# A nanobody against cork oak Pds5

A tyrosine on one of the target's helices sits where all three binding loops of this nanobody meet. The target is the sister chromatid cohesion protein Pds5 of Quercus suber, possibly a single domain of it. A structure prediction model supplies every structure and binding outcome here, and nothing is measured.

Target sequence: MTAFDREFEKEIKEAGNTLLNPPPSIDDLLTLLDKVENLLAYVVQEPSKSMQDALLPSVKALITNKLLRHAEMDVKVSVLSCLIEITRIIAPNAPYKDEQMKEIFQLILAAFENVSYVYSLL

Starting nanobody: QVQLVESGGGLVQAGGSLRLSCAASGFTLSNYIEHWYRQAPGKEREWVAAIIGKYWIIHYADSVKGRFTISRDNAKNTVYLQMNSLKPEDTAVYYCNVENRRGSYRSYDYWGQGTQVTVSA

Folding the sequences together gives this model.
Amino acid sequence: MTAFDREFEKEIKEAGNTLLNPPPSIDDLLTLLDKVENLLAYVVQEPSKSMQDALLPSVKALITNKLLRHAEMDVKVSVLSCLIEITRIIAPNAPYKDEQMKEIFQLILAAFENVSYVYSLL
Amino acid sequence: QVQLVESGGGLVQAGGSLRLSCAASGFTLSNYIEHWYRQAPGKEREWVAAIIGKYWIIHYADSVKGRFTISRDNAKNTVYLQMNSLKPEDTAVYYCNVENRRGSYRSYDYWGQGTQVTVSA
Repeated sequence: MTAFDREFEKEIKEAGNTLLNPPPSIDDLLTLLDKVENLLAYVVQEPSKSMQDALLPSVKALITNKLLRHAEMDVKVSVLSCLIEITRIIAPNAPYKDEQMKEIFQLILAAFENVSYVYSLL
Repeated sequence: QVQLVESGGGLVQAGGSLRLSCAASGFTLSNYIEHWYRQAPGKEREWVAAIIGKYWIIHYADSVKGRFTISRDNAKNTVYLQMNSLKPEDTAVYYCNVENRRGSYRSYDYWGQGTQVTVSA
């Protein structure tokens, strides 16, 4: 494991811990979620044990009602984007139990339909 | 074809500064991880700094924190390493490296040819 990998894992863990106590500002929360999604995008599948430990705070935080059921649509979409990355990283294992995974997939489908419609101007 | 070209190396006195450049062609840097590595004579290649993705997530090796700054100019498709307060132990060949691990189970990378930095006492 390289010195870069240690710093990367530390960054991921710290960002996840911040998500456990998310900022109240919508803009600050969106900035944090964008950072988390960007970090997760660079985690390869079947991560090492140390990376799995670094991911735990994000895995726990992202399914809390505070985030997953946030009133702001842009926040919900960002949370679901992070959950898509976590699902990729942990495959073929599931990061959550079957009932939670089903609920998450239903939310992704609903949000994708809404986001595509709303963001058609992009 | 994909190419990485380093420049900016040279001889400098301790306490001085140098700016290294790594110009990329054939791909867009903002989609990858860009690294600087260095290798001193008789030593293993060591990681120095990284800049990740479009959000400029930046990391440094402990030995260079506070003295070195990595940055990227997306319009010029170039990554930089600003080296200040240089020490004789910073003497090495500096290499640019571009790594793709984004969204994948397989990574690949490219290396530049290296640029020599020599810091005299």

Numbering runs sequentially along each chain, not by an antibody scheme. That tyrosine is target Tyr42, and the site also includes the aromatic Phe4 and Phe8 and several acidic side chains. Every swap is in the nanobody. Each design is built on, and compared with, the best so far, called the working design.

## Around target Phe4 and Glu7

The first design makes H35R in CDR1, where histidine packs against target Phe4. It is predicted to bind far worse, and the model cannot place it with confidence. A long, charged arginine probably fits poorly where a compact ring meets a greasy surface.

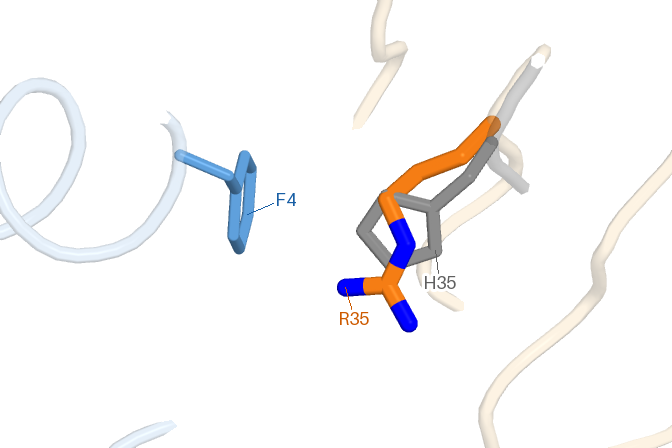
H35R beside target Phe4, with the old side chain gray, the new one orange and target residues blue, as in all close-ups. Only one of the repeated predictions is pictured each time, with dashes for its possible hydrogen bonds; the discussion ignores those that don't recur across predictions.

H59D changes a CDR2 histidine lying against target Glu7 and Glu11. Computed binding drops sharply, leaving no reliable pose. The likely cause is repulsion between the aspartate and those glutamates.

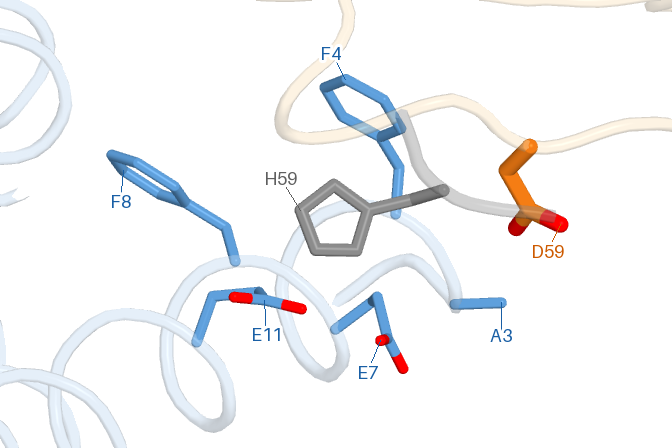
H59D with target Phe4, Glu7, Phe8 and Glu11.

## CDR3 along target Ala41 to Gln45

Next come R101N and Y105R. Arg101 forms a salt bridge with target Asp5 and rests on Tyr42 and Val44, while Tyr105 leans on target Gln45. The pair is predicted to be very damaging, and no trustworthy complex emerges. Asparagine lacks arginine's reach and charge, though either swap could be responsible.

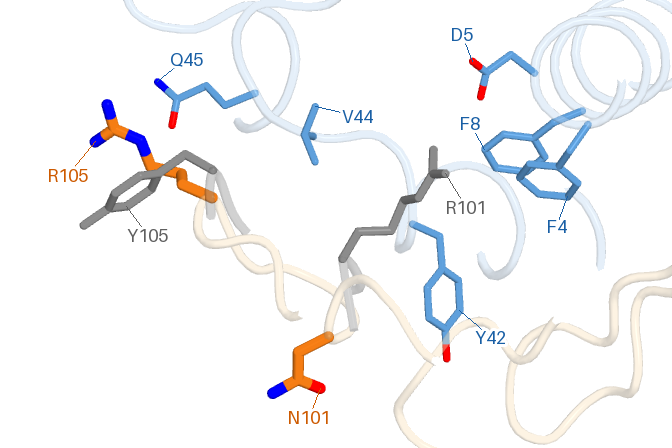
R101N and Y105R with target Asp5, Tyr42, Val44 and Gln45.

R101G replaces the same arginine, alongside S104F at a serine that only grazes target Val44, Gln45 and Arg88. This design ranks worse, and its placement is uncertain. Glycine cannot make the salt bridge, but the bulky phenylalanine may also interfere.

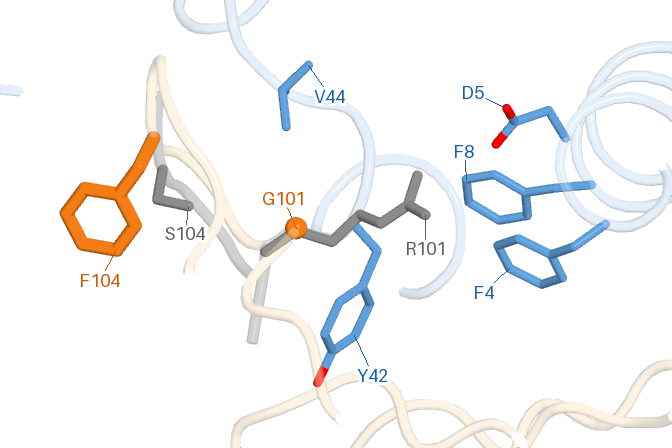
R101G and S104F with target Phe4, Asp5, Tyr42 and Val44.

Another design combines R102K, at an arginine packed against target Ala41 and Tyr42, with S104Q at that lightly engaged serine. It is predicted to bind better and becomes the working design. Lys102 keeps the packing, and Gln104 gains a backbone-to-backbone hydrogen bond with target Gln45. The loop may sit more snugly, although neither swap can be credited alone.

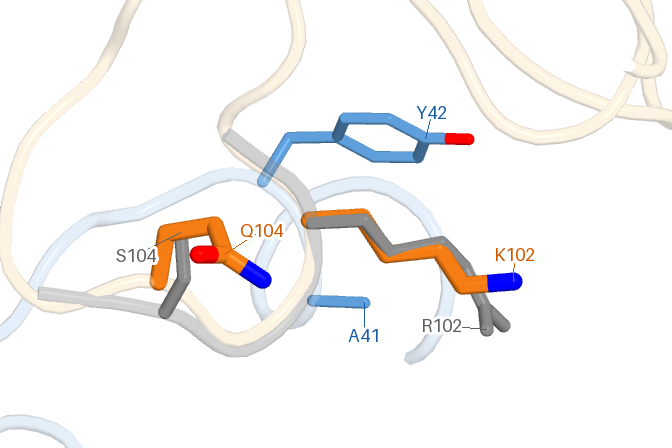
R102K and S104Q with target Ala41 and Tyr42.

K102F and Y105T alter the lysine on target Ala41 and Tyr42 and the tyrosine on target Gln45. Computed binding goes down, so both are set aside. The new residues touch the same partners as the old, leaving the decline unexplained.

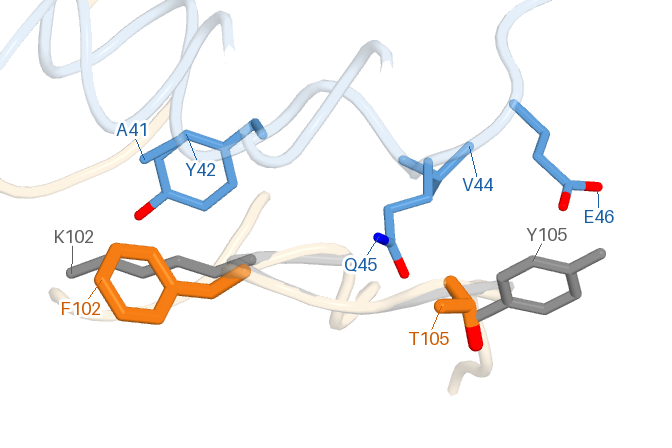
K102F and Y105T with target Ala41, Tyr42, Gln45 and Glu46.

## Tyrosines of CDR1 and CDR2

Y32F and Y55A replace a tyrosine that brushes target Tyr42 and another that packs on target Asn38. The pair is predicted to be tolerated, with no gain, and the working design stands. Phe32 still brushes Tyr42, Ala55 has no lasting contact, and nanobody Ile57 also loses touch with Asn38. Packing there appears dispensable.

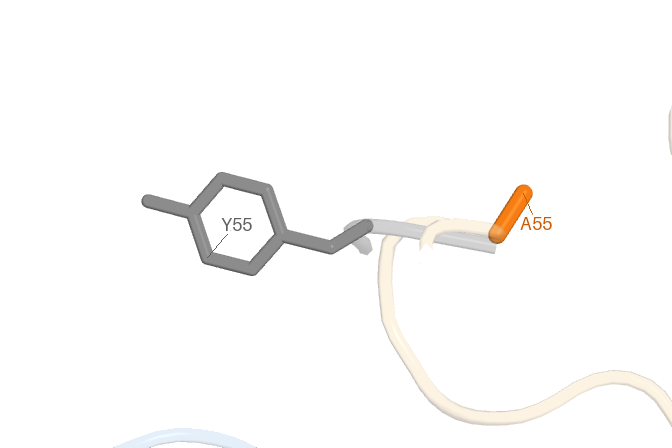
Y55A, with the old binder laid onto the new pose and no target residue near enough to draw.

## Facing target Ala41 and Glu85

G103R adds a side chain to a CDR3 glycine whose backbone hydrogen-bonds to that of target Ala41. The design is more likely to bind, by the model, and is carried forward. Arg103 keeps that bond, packs against target Ala41, Glu85 and Arg88, and forms a salt bridge with Glu85. These additions seem to outweigh the nearby positive charge of Arg88.

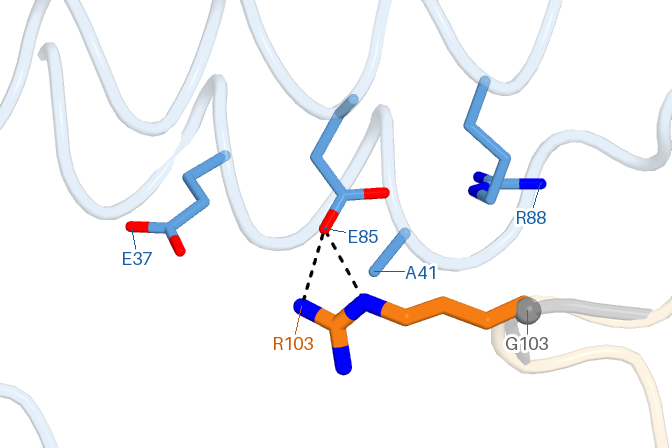
G103R with target Glu37, Ala41, Glu85 and Arg88.

## CDR1 and CDR3 across the site

N31S and E99Y change residues that, in this working design, only skim target Tyr42 and Phe4, respectively. The result ranks far worse and has no dependable pose. Such faint contacts do not explain the loss, though a tyrosine might crowd Phe4.

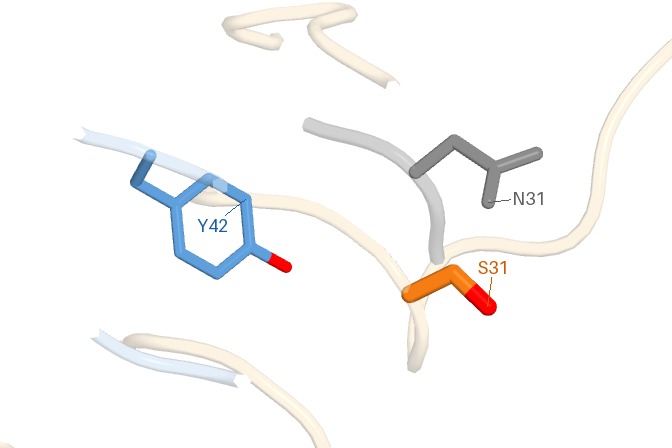
N31S beside target Tyr42.

H35F replaces the histidine on target Phe4, and R103D the arginine paired with target Glu85. Together they are predicted to be severely damaging, with no convincing complex. Aspartate would turn attraction to Glu85 into repulsion, but the phenylalanine's share is unknown.

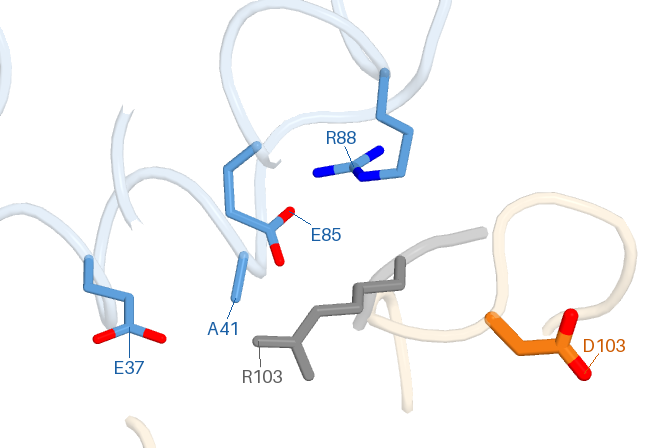
R103D with target Glu37, Ala41, Glu85 and Arg88.

## Near target Gln45 and Glu46

Y105T now appears with Y108T. Tyr105 at this stage packs on target Gln45 and Glu46 and hydrogen-bonds to Glu46, while Tyr108 has no regular target partner. Computed binding goes up, and both swaps enter the working design. Thr105 keeps only the Gln45 contact and Thr108 gains none, so the contacts offer no explanation. Y105T belonged to a lower-ranked design earlier, suggesting that its companions matter.

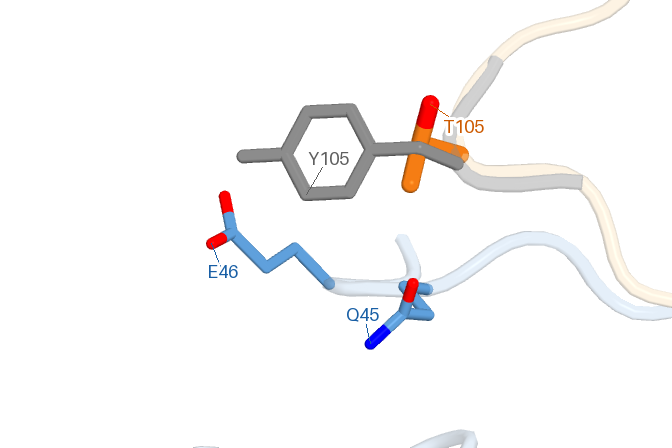
Y105T with target Gln45 and Glu46.

## The loops around target Tyr42

N31D and Q104G change an asparagine with a backbone hydrogen bond to target Tyr42 and the glutamine bonded to the backbone of target Gln45. This design is predicted to bind much worse. Asp31 merely grazes Tyr42, while Gly104 keeps its bond. The lost bond could matter, or glycine could make CDR3 too flexible.

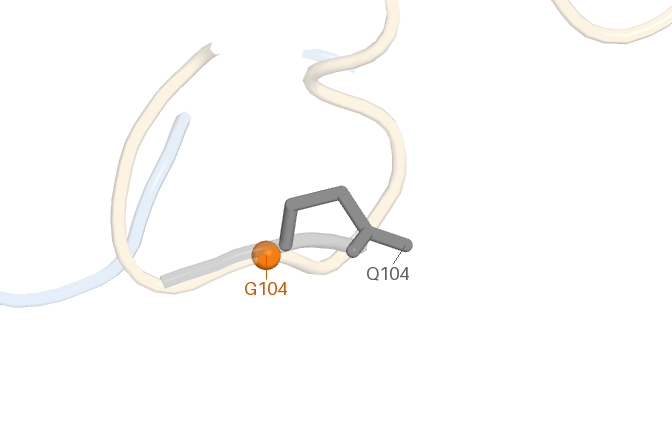
Q104G, with no target residue near enough to draw.

L29S, at a leucine with no consistent target contact, accompanies K102F at the lysine on target Ala41 and Tyr42. The design ranks about the same and is not adopted. Ser29 stays unengaged and Phe102 preserves the packing, although nanobody Arg101 slips off target Val44. Position 102 apparently can do without a charge in this setting.

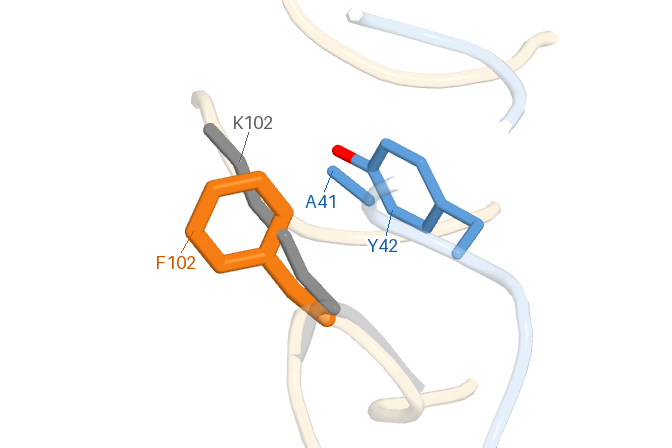
K102F with target Ala41 and Tyr42.

N31D, at the asparagine bonded to target Tyr42, is next paired with R106Y, at an arginine just reaching target Val44. Computed binding holds level, and the working design stays. Asp31 retains the backbone bond, and Tyr106 contacts Val44 just as lightly. This shifts suspicion for the earlier drop toward Q104G, without proving it.

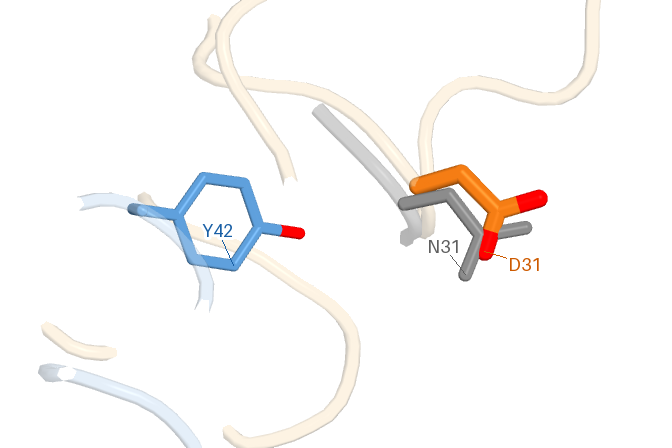
N31D beside target Tyr42.

R101M and R106V replace the arginine bridging to target Asp5 and the one skimming target Val44. The design is far less likely to bind, by the model. Met101 packs on target Ala41 and Tyr42 but makes no salt bridge, Val106 has no stable contact, and nanobody Gln104 loses its bond to target Gln45. Arg101 probably anchors the loop, though it is never swapped alone.

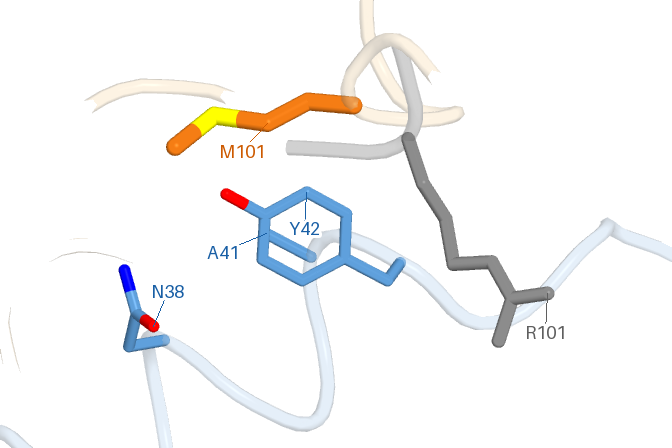
R101M with target Asn38, Ala41 and Tyr42, with the old binder laid onto the new pose.

S30D and N31D change a serine at the edge of target Tyr42 and the asparagine bonded to it. The swaps are predicted to be tolerated without benefit and are not kept. Both aspartates only brush Tyr42, so the backbone bond at position 31 seems expendable.

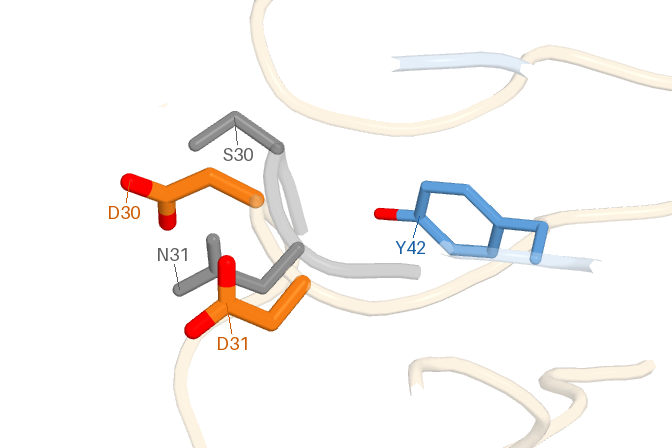
S30D and N31D beside target Tyr42.

## The whole interface

The best design carries R102K, G103R, S104Q, Y105T and Y108T, all in CDR3. It is predicted to bind far better than the start, with moderate confidence in the modelled interface.

Final nanobody: QVQLVESGGGLVQAGGSLRLSCAASGFTLSNYIEHWYRQAPGKEREWVAAIIGKYWIIHYADSVKGRFTISRDNAKNTVYLQMNSLKPEDTAVYYCNVENRKRQTRSTDYWGQGTQVTVSA

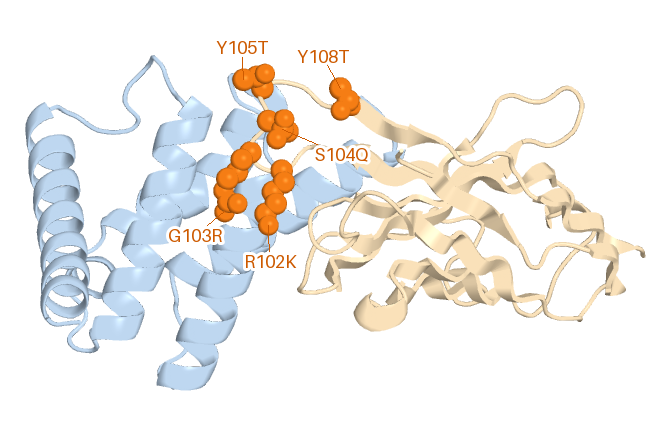
The final complex, with the target pale blue, the nanobody pale orange and changed side chains as orange spheres.

The predictions favor a binder that covers target Phe4, Phe8 and Tyr42 with nonpolar and ring-shaped side chains. Nanobody Ile33, Trp47, Ala50 and Ile52 do this, although none is varied here. Histidine is the preferred choice among those tried at position 35, against target Phe4, and at 59, against target Glu7 and Glu11.

In CDR3, the model favors arginines at 101 and 103, paired with target Asp5 and Glu85, and backbone hydrogen bonds from 103 and 104 to target Ala41 and Gln45. Lysine at 102 packs on target Ala41 and Tyr42, with glutamine at 104 and threonine at 105 completing the best loop. Nanobody positions 29, 30, 32 and 55 look forgiving.

The predictions argue against arginine at 35 and aspartate at 59. On the weaker evidence of paired swaps, they also discourage losing Arg101, an acid at 103, glycine at 104, and serine at 31 combined with tyrosine at 99.